Researcher: The target is a RelE/ParE family toxin from a type II toxin-antitoxin system of Actinomycetota: MTQELRVHSDARREFNDAIDYYERESPGLGLLFTDEVDAGFARIRKHPGAAPQVAKDVRKLVLAKFPYNLIYETREDSLRILAVAHQRKRPYYWRGRR

The starting binder is an antibody Fv: VH: QVQLQQSGADLVRPGASVKLSCTASGFISLNLVFHWVKQRPEQGLEWIGRINPNRGLIKYAPKFQDKATLTADTSSNTAYLQLSSLTSEDTAVYYCGRLGKSGSWGQGTTLTVSS VL: DIVMTQSQKLMSTSVGDRVSITCKASQIVLINVAWYQQKPGQSPKPLIYLASNRATGVPDRFTGSGSGTDFTLTINNVQSDDLADYFCLQIYSTPYTFGAGTKLELK

Predicted complex (target, then binder):
């Protein structure tokens, strides 16, 4: 069955900031970004072990249409989104969110 | 899939106010935006406004600025449309909906304003 | 306000036909147009978003095209279940505005 998905508050902020950025770039891009991230969350819930590991119990899902990664932590009975990370961010900048 | 359940039909008197509700269930996006639409046979579909409760952002169509008030309760994933100073022109079906790939619409709420 | 004009109010077709429903914006809206299907007594059903992207669960016979001011919803291989009203919506600039609709019926 699908595991519970929790989202770190900083990941929520990053998501919202990205939506605002894309909407300023072009009307409607914020909607496309949201759809891509939501699809990413669904894939993480369905196949939590499919994305490559980047640290112990932490995996990175690369979004196909936007330069963002979804960083998530796997636990026995739950999943946590640690970051909605732009690909130009420093590696592991989210490590303090564990 | 996100499902939208709207409050039941209502019959109200002119001059009153009414508050319609729309509850989201199923997979919930972090950025859940509710849109409200009015439908009358002769006037078609009219966009009333949108609310993003997670970010506190609201936008109204100017025609509805003084008629409609959008609010939400993030703890229950429920959006509300309050209509004030009701007249016969407010008799319509009201929909809440989401846009995009997984967009969906509630079943609609019929409001009848009758003396 | 941006006016969305669906010049055909009623279109008659046959099962198996190809039908194109048009929508023209009064100003440039880029690709920010959606299409909806509505059957009597039902809420609108999303078909297309951002001009050409199919919503979840929408059959491949529904395609959207266009940019700028001219938009088209094409239904290939029309089925009896496709008989409905079809509306365009611009989501480029608030207030978002709908076309008046095109009713599709069998000959």
């Amino acid at each position: 069955m699908t595991q519970e998905l929790r989202v770190h508050s900083d990941a929520r902020r990053e998501f919202n900031d990205a939506i605002d950025y894309y909407e300023r770039e072009s009307p409607g891009l914020g909607l496309l970004f949201t759809d891509e991230v939501d699809a990413g969350f669904a894939r993480i819930r369905k196949h939590p072990g499919a994305a490559p590991q980047v640290a112990k119990d932490v995996r990175k899902l690369v979004l196909a249409k936007f330069p963002y990664n979804l960083i998530y932590e796997t636990r026995e009975d739950s999943l946590r989104i640690l970051a909605v990370a732009h690909q130009r961010k420093r590696p592991y900048y989210w490590r303090g969110r564990r | 899939q996100v499902q939208l359940q709207q409050s039941g039909a209502d019959l109200v008197r002119p001059g009153a106010s009414v508050k319609l509700s729309c509850t989201a269930s199923g997979f919930i996006s972090l950025n859940l935006v509710f849109h409200w639409v009015k439908q009358r046979p002769e006037q078609g579909l009219e966009w009333i406004g949108r609310i993003n409760p997670n970010r506190g952002l609201i936008k109204y169509a100017p025609k509805f600025q003084d008629k409609a008030t959008l609010t939400a309760d993030t703890s229950s994933n429920t959006a509300y449309l309050q209509l004030s100073s009701l007249t016969s022109e407010d008799t319509a079906v009201y929909y809440c909906g989401r846009l995009g790939k997984s967009g969906s619409w509630g079943q609609g709420t019929t409001l009848t304003v009758s003396s | 306000d941006i006016v969305m004009t669906q010049s055909q109010k009623l279109m008659s077709t046959s099962v198996g036909d190809r039908v194109s429903i048009t929508c023209k914006a009064s100003q440039i809206v880029l690709i920010n147009v959606a299409w909806y299907q509505q059957k009597p007594g039902q809420s609108p059903k999303p078909l297309i978003y951002l001009a050409s992207n199919r919503a979840t669960g929408v059959p491949d016979r529904f395609t959207g095209s266009g940019s700028g001011t001219d938009f088209t919803l094409t239904i290939n291989n029309v089925q009896s279940d496709d008989l409905a009203d079809y509306f365009c919506l611009q989501i480029y600039s608030t207030p978002y505005t709908f076309g008046a609709g095109t009713k599709l019926e069998l000959k």

Where does it sit?

Modeller: On a mostly helical face. Numbering sequentially along each chain, VH Phe27 and VH Leu30 cover a patch around target Phe41, VH Arg55 pairs with target Asp20, and the VL loops lie over target Pro27, Gly28 and Leu32. All structures and binding changes here are computed, and none is measured.

Researcher: VL Asn32 rests against target Pro27. Does Asn32Leu make the binder stickier?

Modeller: No, it is predicted to be about equally sticky. Leucine rests on the same proline, apparently with nothing gained by being greasier. The starting sequence remains the working design.

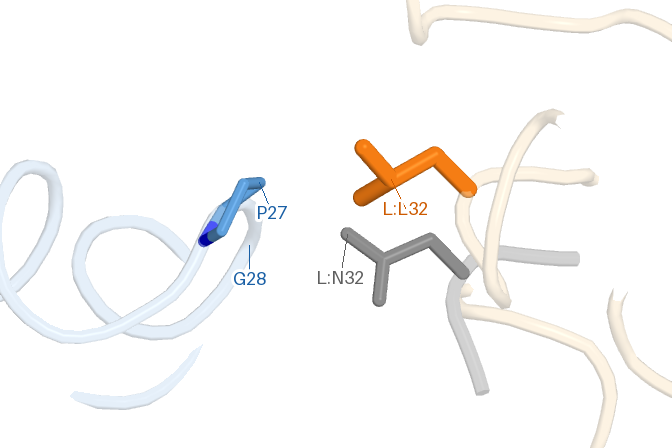
VL Asn32Leu beside target Pro27 and Gly28, with the old side chain gray, the new one orange and target residues blue. Here and below, any dashes link polar atoms that lie close in one sampled model; a bond that most other predictions lack is treated as absent in the text.

Researcher: VL Leu30 and Asn32 touch target Pro27, VL Leu50 touches target Gly28 and Leu32, and VL Ile91 grazes target Leu31. Is binding better after VL Leu30Ile/Asn32Gln/Leu50Ile/Ile91Arg?

Modeller: No, it is predicted to be worse. The variant has no reliable placement on the target, so there are no contacts to explain the loss.

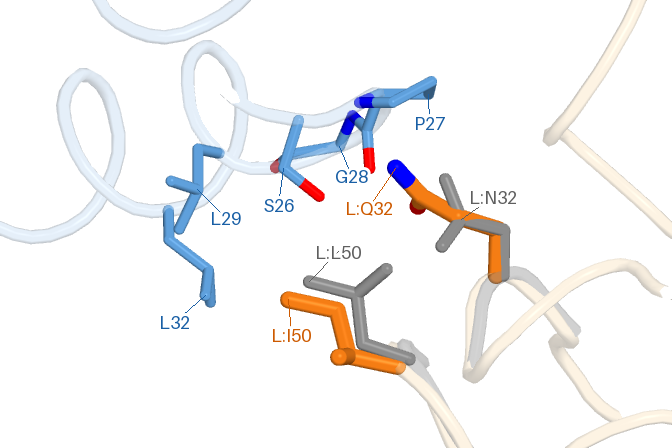
VL Leu50Ile and Asn32Gln, overlaid on the earlier pose, near target Pro27, Gly28 and Leu32.

Researcher: VL Asn53 has no consistent contact. Tell me what Asn53Leu does to affinity.

Modeller: It raises the predicted affinity. The leucine only brushes target Leu32, but nearby VL Tyr49 now packs against target Asp35. A nonpolar neighbour may help this edge of the interface settle. This becomes the working design.

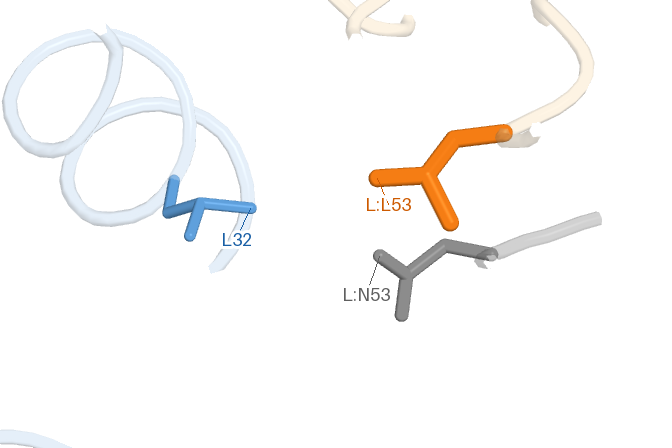
VL Asn53Leu beside target Leu32.

Researcher: In that design VH Phe27 leans on target Arg45. Should Phe27Trp be avoided?

Modeller: Not necessarily; it is predicted to be neutral. Tryptophan lies against target Leu5 and Phe41 instead, seemingly trading one contact for others of similar worth. Phenylalanine stays.

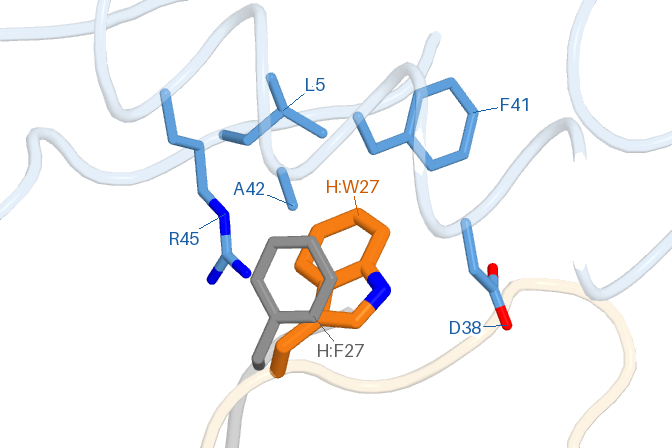
VH Phe27Trp among target Leu5, Phe41 and Arg45.

Researcher: Take VH Phe27 again, on target Arg45, and VL Tyr49, which packs against and hydrogen-bonds to target Asp35. How do VH Phe27Tyr/VL Tyr49Arg affect the thermodynamic favourability of binding?

Modeller: The computed favourability goes down sharply, and no dependable pose emerges. Losing the tyrosine's hold on the aspartate is a plausible cause, but this variant cannot separate the two changes.

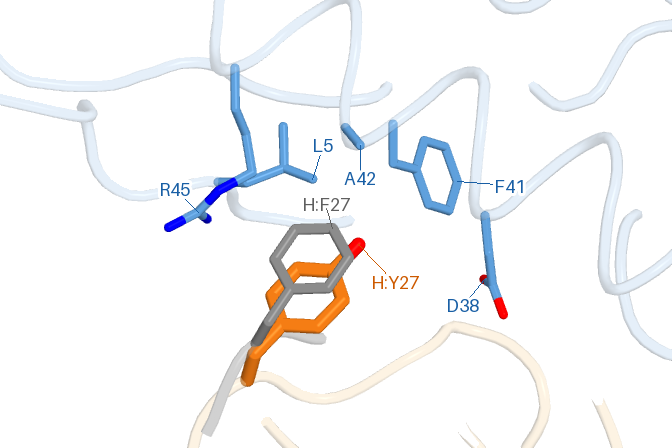
VH Phe27Tyr near target Phe41 and Arg45.

Researcher: VH Asn54 skims target Arg12 and Asn16, and VH Lys101 lies on target Asp35, bonding through its own backbone. VL Leu30 now has no regular partner, while VL Asn32 hydrogen-bonds to the backbone of target Pro27. Is VH Asn54Gln/VH Lys101Glu/VL Leu30Gly/VL Asn32Leu a gain-of-binding variant?

Modeller: No, it is expected to lose much of its binding, and its placement is uncertain. Glutamate beside target Asp35 could be repelled, though any of the four changes may contribute.

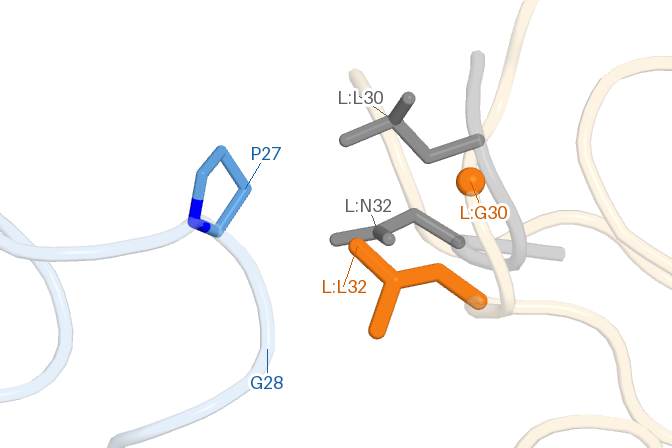
VL Asn32Leu and Leu30Gly near target Pro27 and Gly28.

Researcher: VH Gly100 lightly touches target Leu31 and Asp35. Does Gly100Glu make the binder stickier?

Modeller: No, far less sticky in the prediction, with no trustworthy pose. Glutamate probably crowds a spot that had no side chain, and it would bring negative charge toward the aspartate.

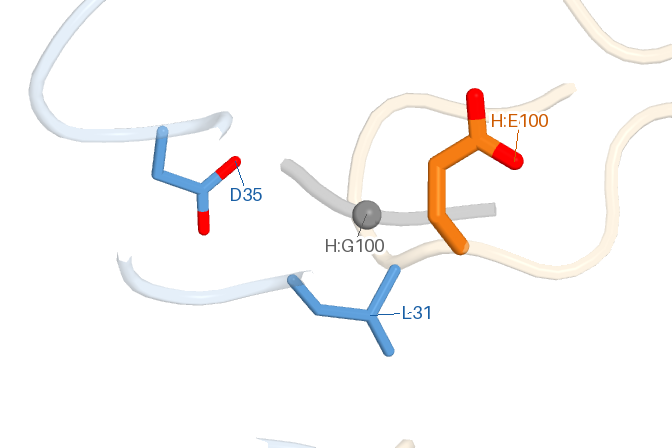
VH Gly100Glu beside target Leu31 and Asp35.

Researcher: VH Leu30 nestles among target Val7, Arg12, Phe15 and Phe41. VH Phe27 meets target Arg45, and both VH Lys101 and VL Tyr49 hold target Asp35. Is binding better after VH Phe27Leu/VH Leu30His/VH Lys101Arg/VL Tyr49Ile?

Modeller: No, the predicted binding is much worse, and the complex cannot be placed with confidence. Polar histidine may suit that largely oily pocket poorly, and isoleucine cannot make the tyrosine's hydrogen bond. Neither effect is isolated.

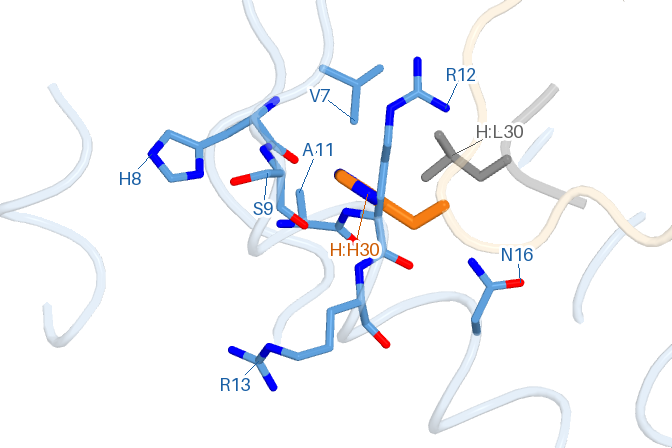
VH Leu30His, overlaid on the earlier pose, near target Val7, Arg12 and Asn16.

Researcher: VL Ile91 just reaches target Leu31. Tell me what Ile91Ser does to affinity.

Modeller: It leaves the predicted affinity about unchanged. Serine loses the touch, which suggests it was worth little. The working design keeps isoleucine.

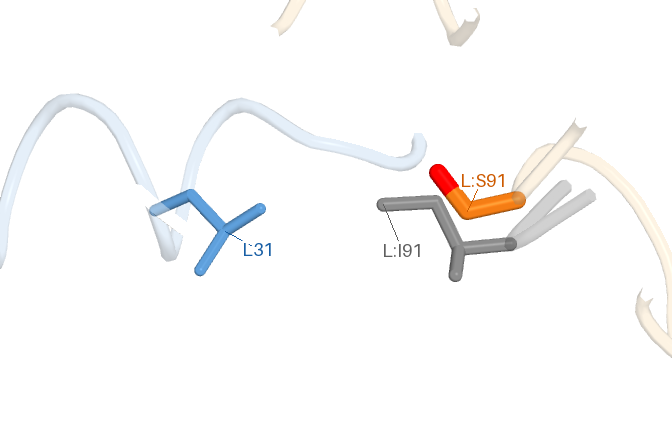
VL Ile91Ser near target Leu31.

Researcher: VH Leu30 fills the pocket by target Phe15 and Phe41, VH Gly100 skims target Leu31 and Asp35, and VH Ser102 has no lasting contact. VL Leu50 now covers target Leu31 and Leu32. Should VH Leu30Tyr/VH Gly100Tyr/VH Ser102Arg/VL Leu50Val be avoided?

Modeller: Yes, modelled binding drops steeply, leaving no convincing pose. Two tyrosines replacing smaller residues at the interface could cause crowding, although the blame cannot be assigned.

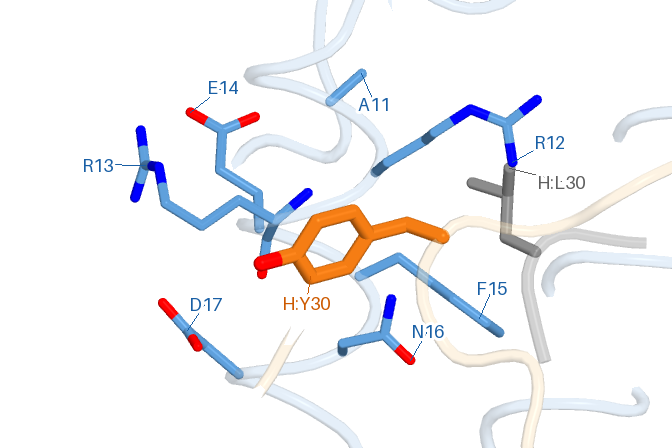
VH Leu30Tyr, overlaid on the earlier pose, near target Arg12, Phe15 and Asn16.

Researcher: Neither VH Ile28 nor VL Val29 consistently touches the target. How do VH Ile28Phe/VL Val29Ile affect the favourability of binding?

Modeller: The computed favourability goes up greatly. The phenylalanine reaches target Leu5, while the new isoleucine still has no regular contact. Extra hydrophobic cover is the likelier explanation, though the changes are only seen together. Both enter the working design.

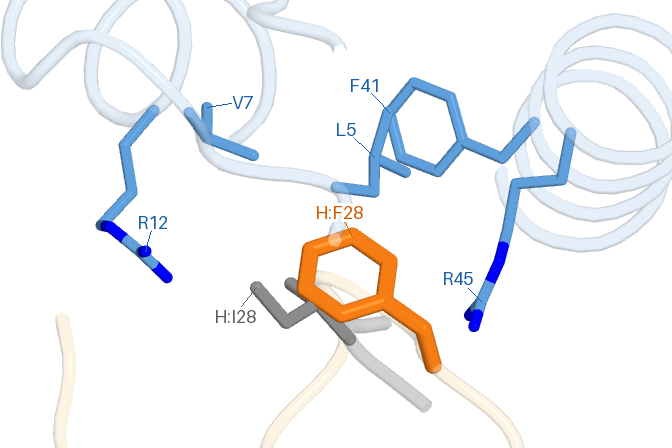
VH Ile28Phe near target Leu5, Val7 and Phe41.

Researcher: VL Tyr49 still packs against and hydrogen-bonds to target Asp35. Is Tyr49Val a gain-of-binding variant?

Modeller: No, it is predicted to lose binding heavily. Valine makes no stable contact. Farther away, VH Asn54 leaves target Asn16, VH Arg55 loses a salt bridge to target Asp17, and VH Lys101 comes near the like-charged target Lys65. This framework tyrosine seems to steady the whole interface.

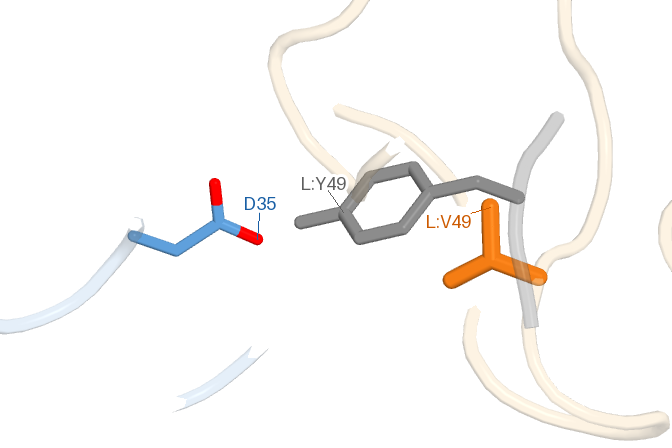
VL Tyr49Val near target Asp35.

Researcher: VH Leu99 presses on target Leu31, which VL Ile91 only grazes. Does VH Leu99Ile/VL Ile91Arg make the binder stickier?

Modeller: No, it is modelled as less sticky. Both new residues merely brush that leucine. VL Tyr49 gains contact with it, but VH Asn54 loses target Asn16. Looser packing or a charge beside a nonpolar residue could each account for the drop.

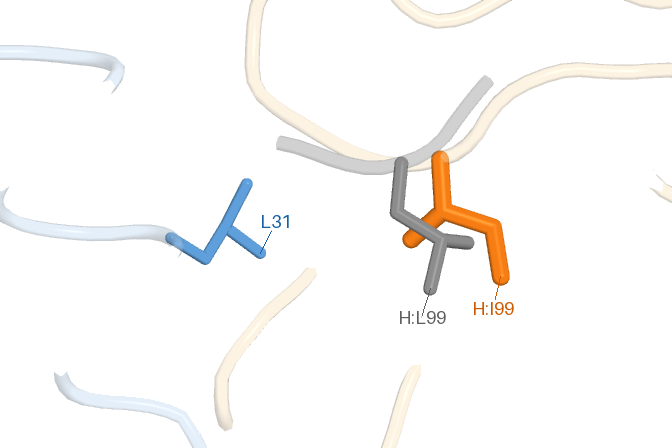
VH Leu99Ile beside target Leu31.

Researcher: Back to VL Tyr49 and its hold on target Asp35. Is binding better after Tyr49Arg alone?

Modeller: No, it is predicted to be far worse, without a credible pose. Arginine could in principle pair with aspartate, but opposite charge apparently cannot replace the fit of the tyrosine.

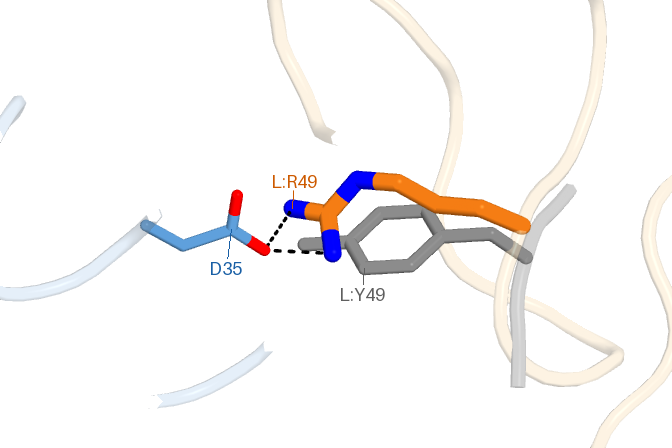
VL Tyr49Arg near target Asp35.

Researcher: Tell me what VL Tyr49Phe does to affinity, given that same packing and hydrogen bond to target Asp35.

Modeller: It greatly lowers the predicted affinity. The ring lies on target Leu31 and Leu32 instead, and the VH contacts from Asn54 to target Asn16 and from Arg55 to target Asp17 disappear. Only the hydroxyl is removed, so its bond to the aspartate looks essential. Valine and arginine lack that hydroxyl too.

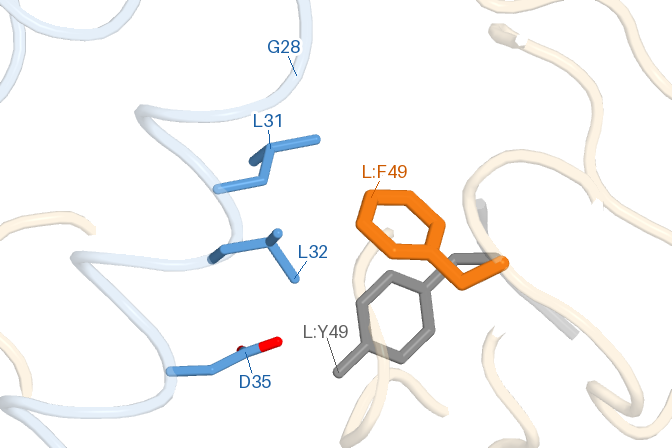
VL Tyr49Phe among target Leu31, Leu32 and Asp35.

Researcher: VH Asn54 rests on target Asn16, and VH Leu99 on target Leu31. Should VH Asn54Phe/Leu99Pro be avoided?

Modeller: Yes, predicted binding drops. Phenylalanine spreads across target Arg12, Arg13 and Asn16, proline keeps target Leu31, and VL Tyr49 also meets that leucine. These contacts don't explain the loss; proline might strain the loop.

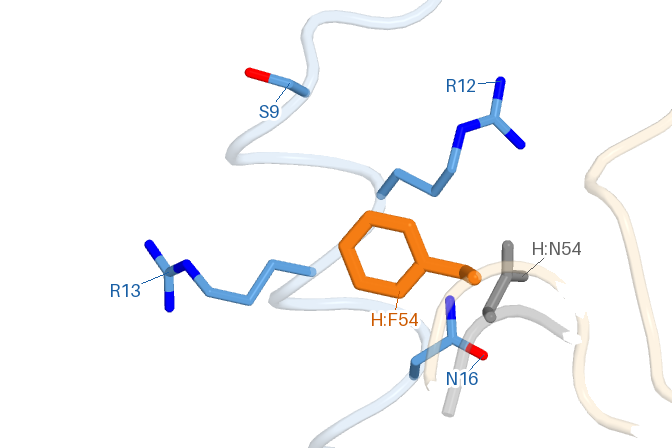
VH Asn54Phe near target Arg12, Arg13 and Asn16.

Researcher: VH Phe28 covers target Leu5. VL Leu30 brushes target Ser26, VL Asn32 packs on target Pro27 and bonds to its backbone, and VL Leu53 brushes target Leu32. How do VH Phe28Ile/VL Leu30Gly/VL Asn32Ala/VL Leu53Asn affect the favourability of binding?

Modeller: It is computed to go down. Alanine keeps only a light touch on the proline and the other three lose contact, though VL Leu50 gains target Gly28. The loss fits with undoing two adopted changes, but the missing hydrogen bond may matter too.

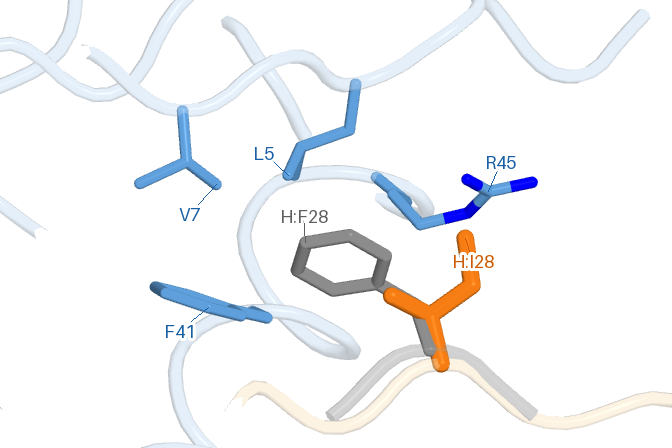
VH Phe28Ile near target Leu5 and Phe41.

Researcher: VH Ser29 hydrogen-bonds to target Asp38, VH Asn31 lies on target Phe15 and Thr34, VH Asn54 lies on target Asn16, and VH Leu57 has no settled contact. Is VH Ser29Asn/Asn31Ser/Asn54Thr/Leu57Tyr a gain-of-binding variant?

Modeller: Yes, it is predicted to gain binding, and all four changes are kept. The pose shifts. VH Asn29 bonds through its backbone to target Arg12, VH Ser31 skims target Arg12, Phe15, Asn16 and Ile19, VH Thr54 meets target Arg13 and Asn16, and VH Tyr57 covers target Asp20.

VH Leu30 swaps packing on target Arg12 for backbone hydrogen bonds to it and target Asn16, while VH Leu32 takes up that packing. VH Arg55 gives up target Asn16 and its salt bridge to target Asp20. The new backbone bonds may explain the gain, but no single change can claim it.

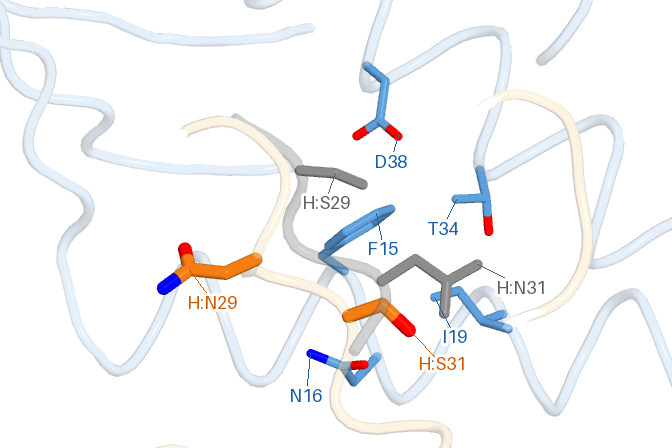
VH Asn31Ser and Ser29Asn near target Phe15, Asn16, Thr34 and Asp38.

Researcher: Which design is best overall?

Modeller: That last variant, with a confidently modelled interface and far better predicted binding than the start. It carries VH Ile28Phe/Ser29Asn/Asn31Ser/Asn54Thr/Leu57Tyr and VL Val29Ile/Asn53Leu: VH: QVQLQQSGADLVRPGASVKLSCTASGFFNLSLVFHWVKQRPEQGLEWIGRINPTRGYIKYAPKFQDKATLTADTSSNTAYLQLSSLTSEDTAVYYCGRLGKSGSWGQGTTLTVSS VL: DIVMTQSQKLMSTSVGDRVSITCKASQIILINVAWYQQKPGQSPKPLIYLASLRATGVPDRFTGSGSGTDFTLTINNVQSDDLADYFCLQIYSTPYTFGAGTKLELK

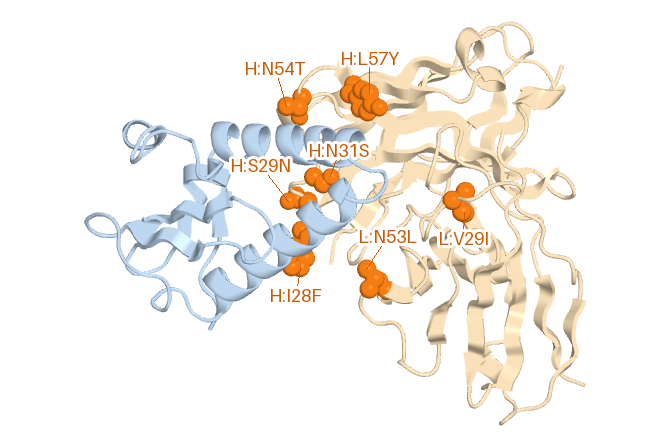
The final complex, with the target pale blue, the binder pale orange and side chains that differ from the start as orange spheres.

Researcher: What does this target want from a binder?

Modeller: The predictions most clearly favor tyrosine at VL 49, with its hydroxyl on target Asp35. They also favor hydrophobic cover around target Leu5, Val7, Phe15 and Phe41, from an aromatic at VH 27 and leucine at VH 30. Phenylalanine at VH 28 belongs to the largest gain, though it ends up against target Asp38. Leucines at VH 99, VL 50 and VL 53 suit the patch at target Leu31 and Leu32.

The polar side takes hydrogen bonds and positive charge. In the final model, the VH 29, 30 and 32 backbone engages target Arg12 and Asn16. VH Arg50, Asn52 and Tyr57 surround target Asp20, and VH Arg55 pairs with target Asp17.

VL 32 tolerates leucine and VL 91 serine. The predictions argue against replacing VL Tyr49, even with phenylalanine, and against glutamate at VH 100 beside target Asp35. Less certainly, since these appear only in combinations, they disfavor rings at VH 30, replacing VH Leu99, glutamate at VH 101 and arginine at VL 91.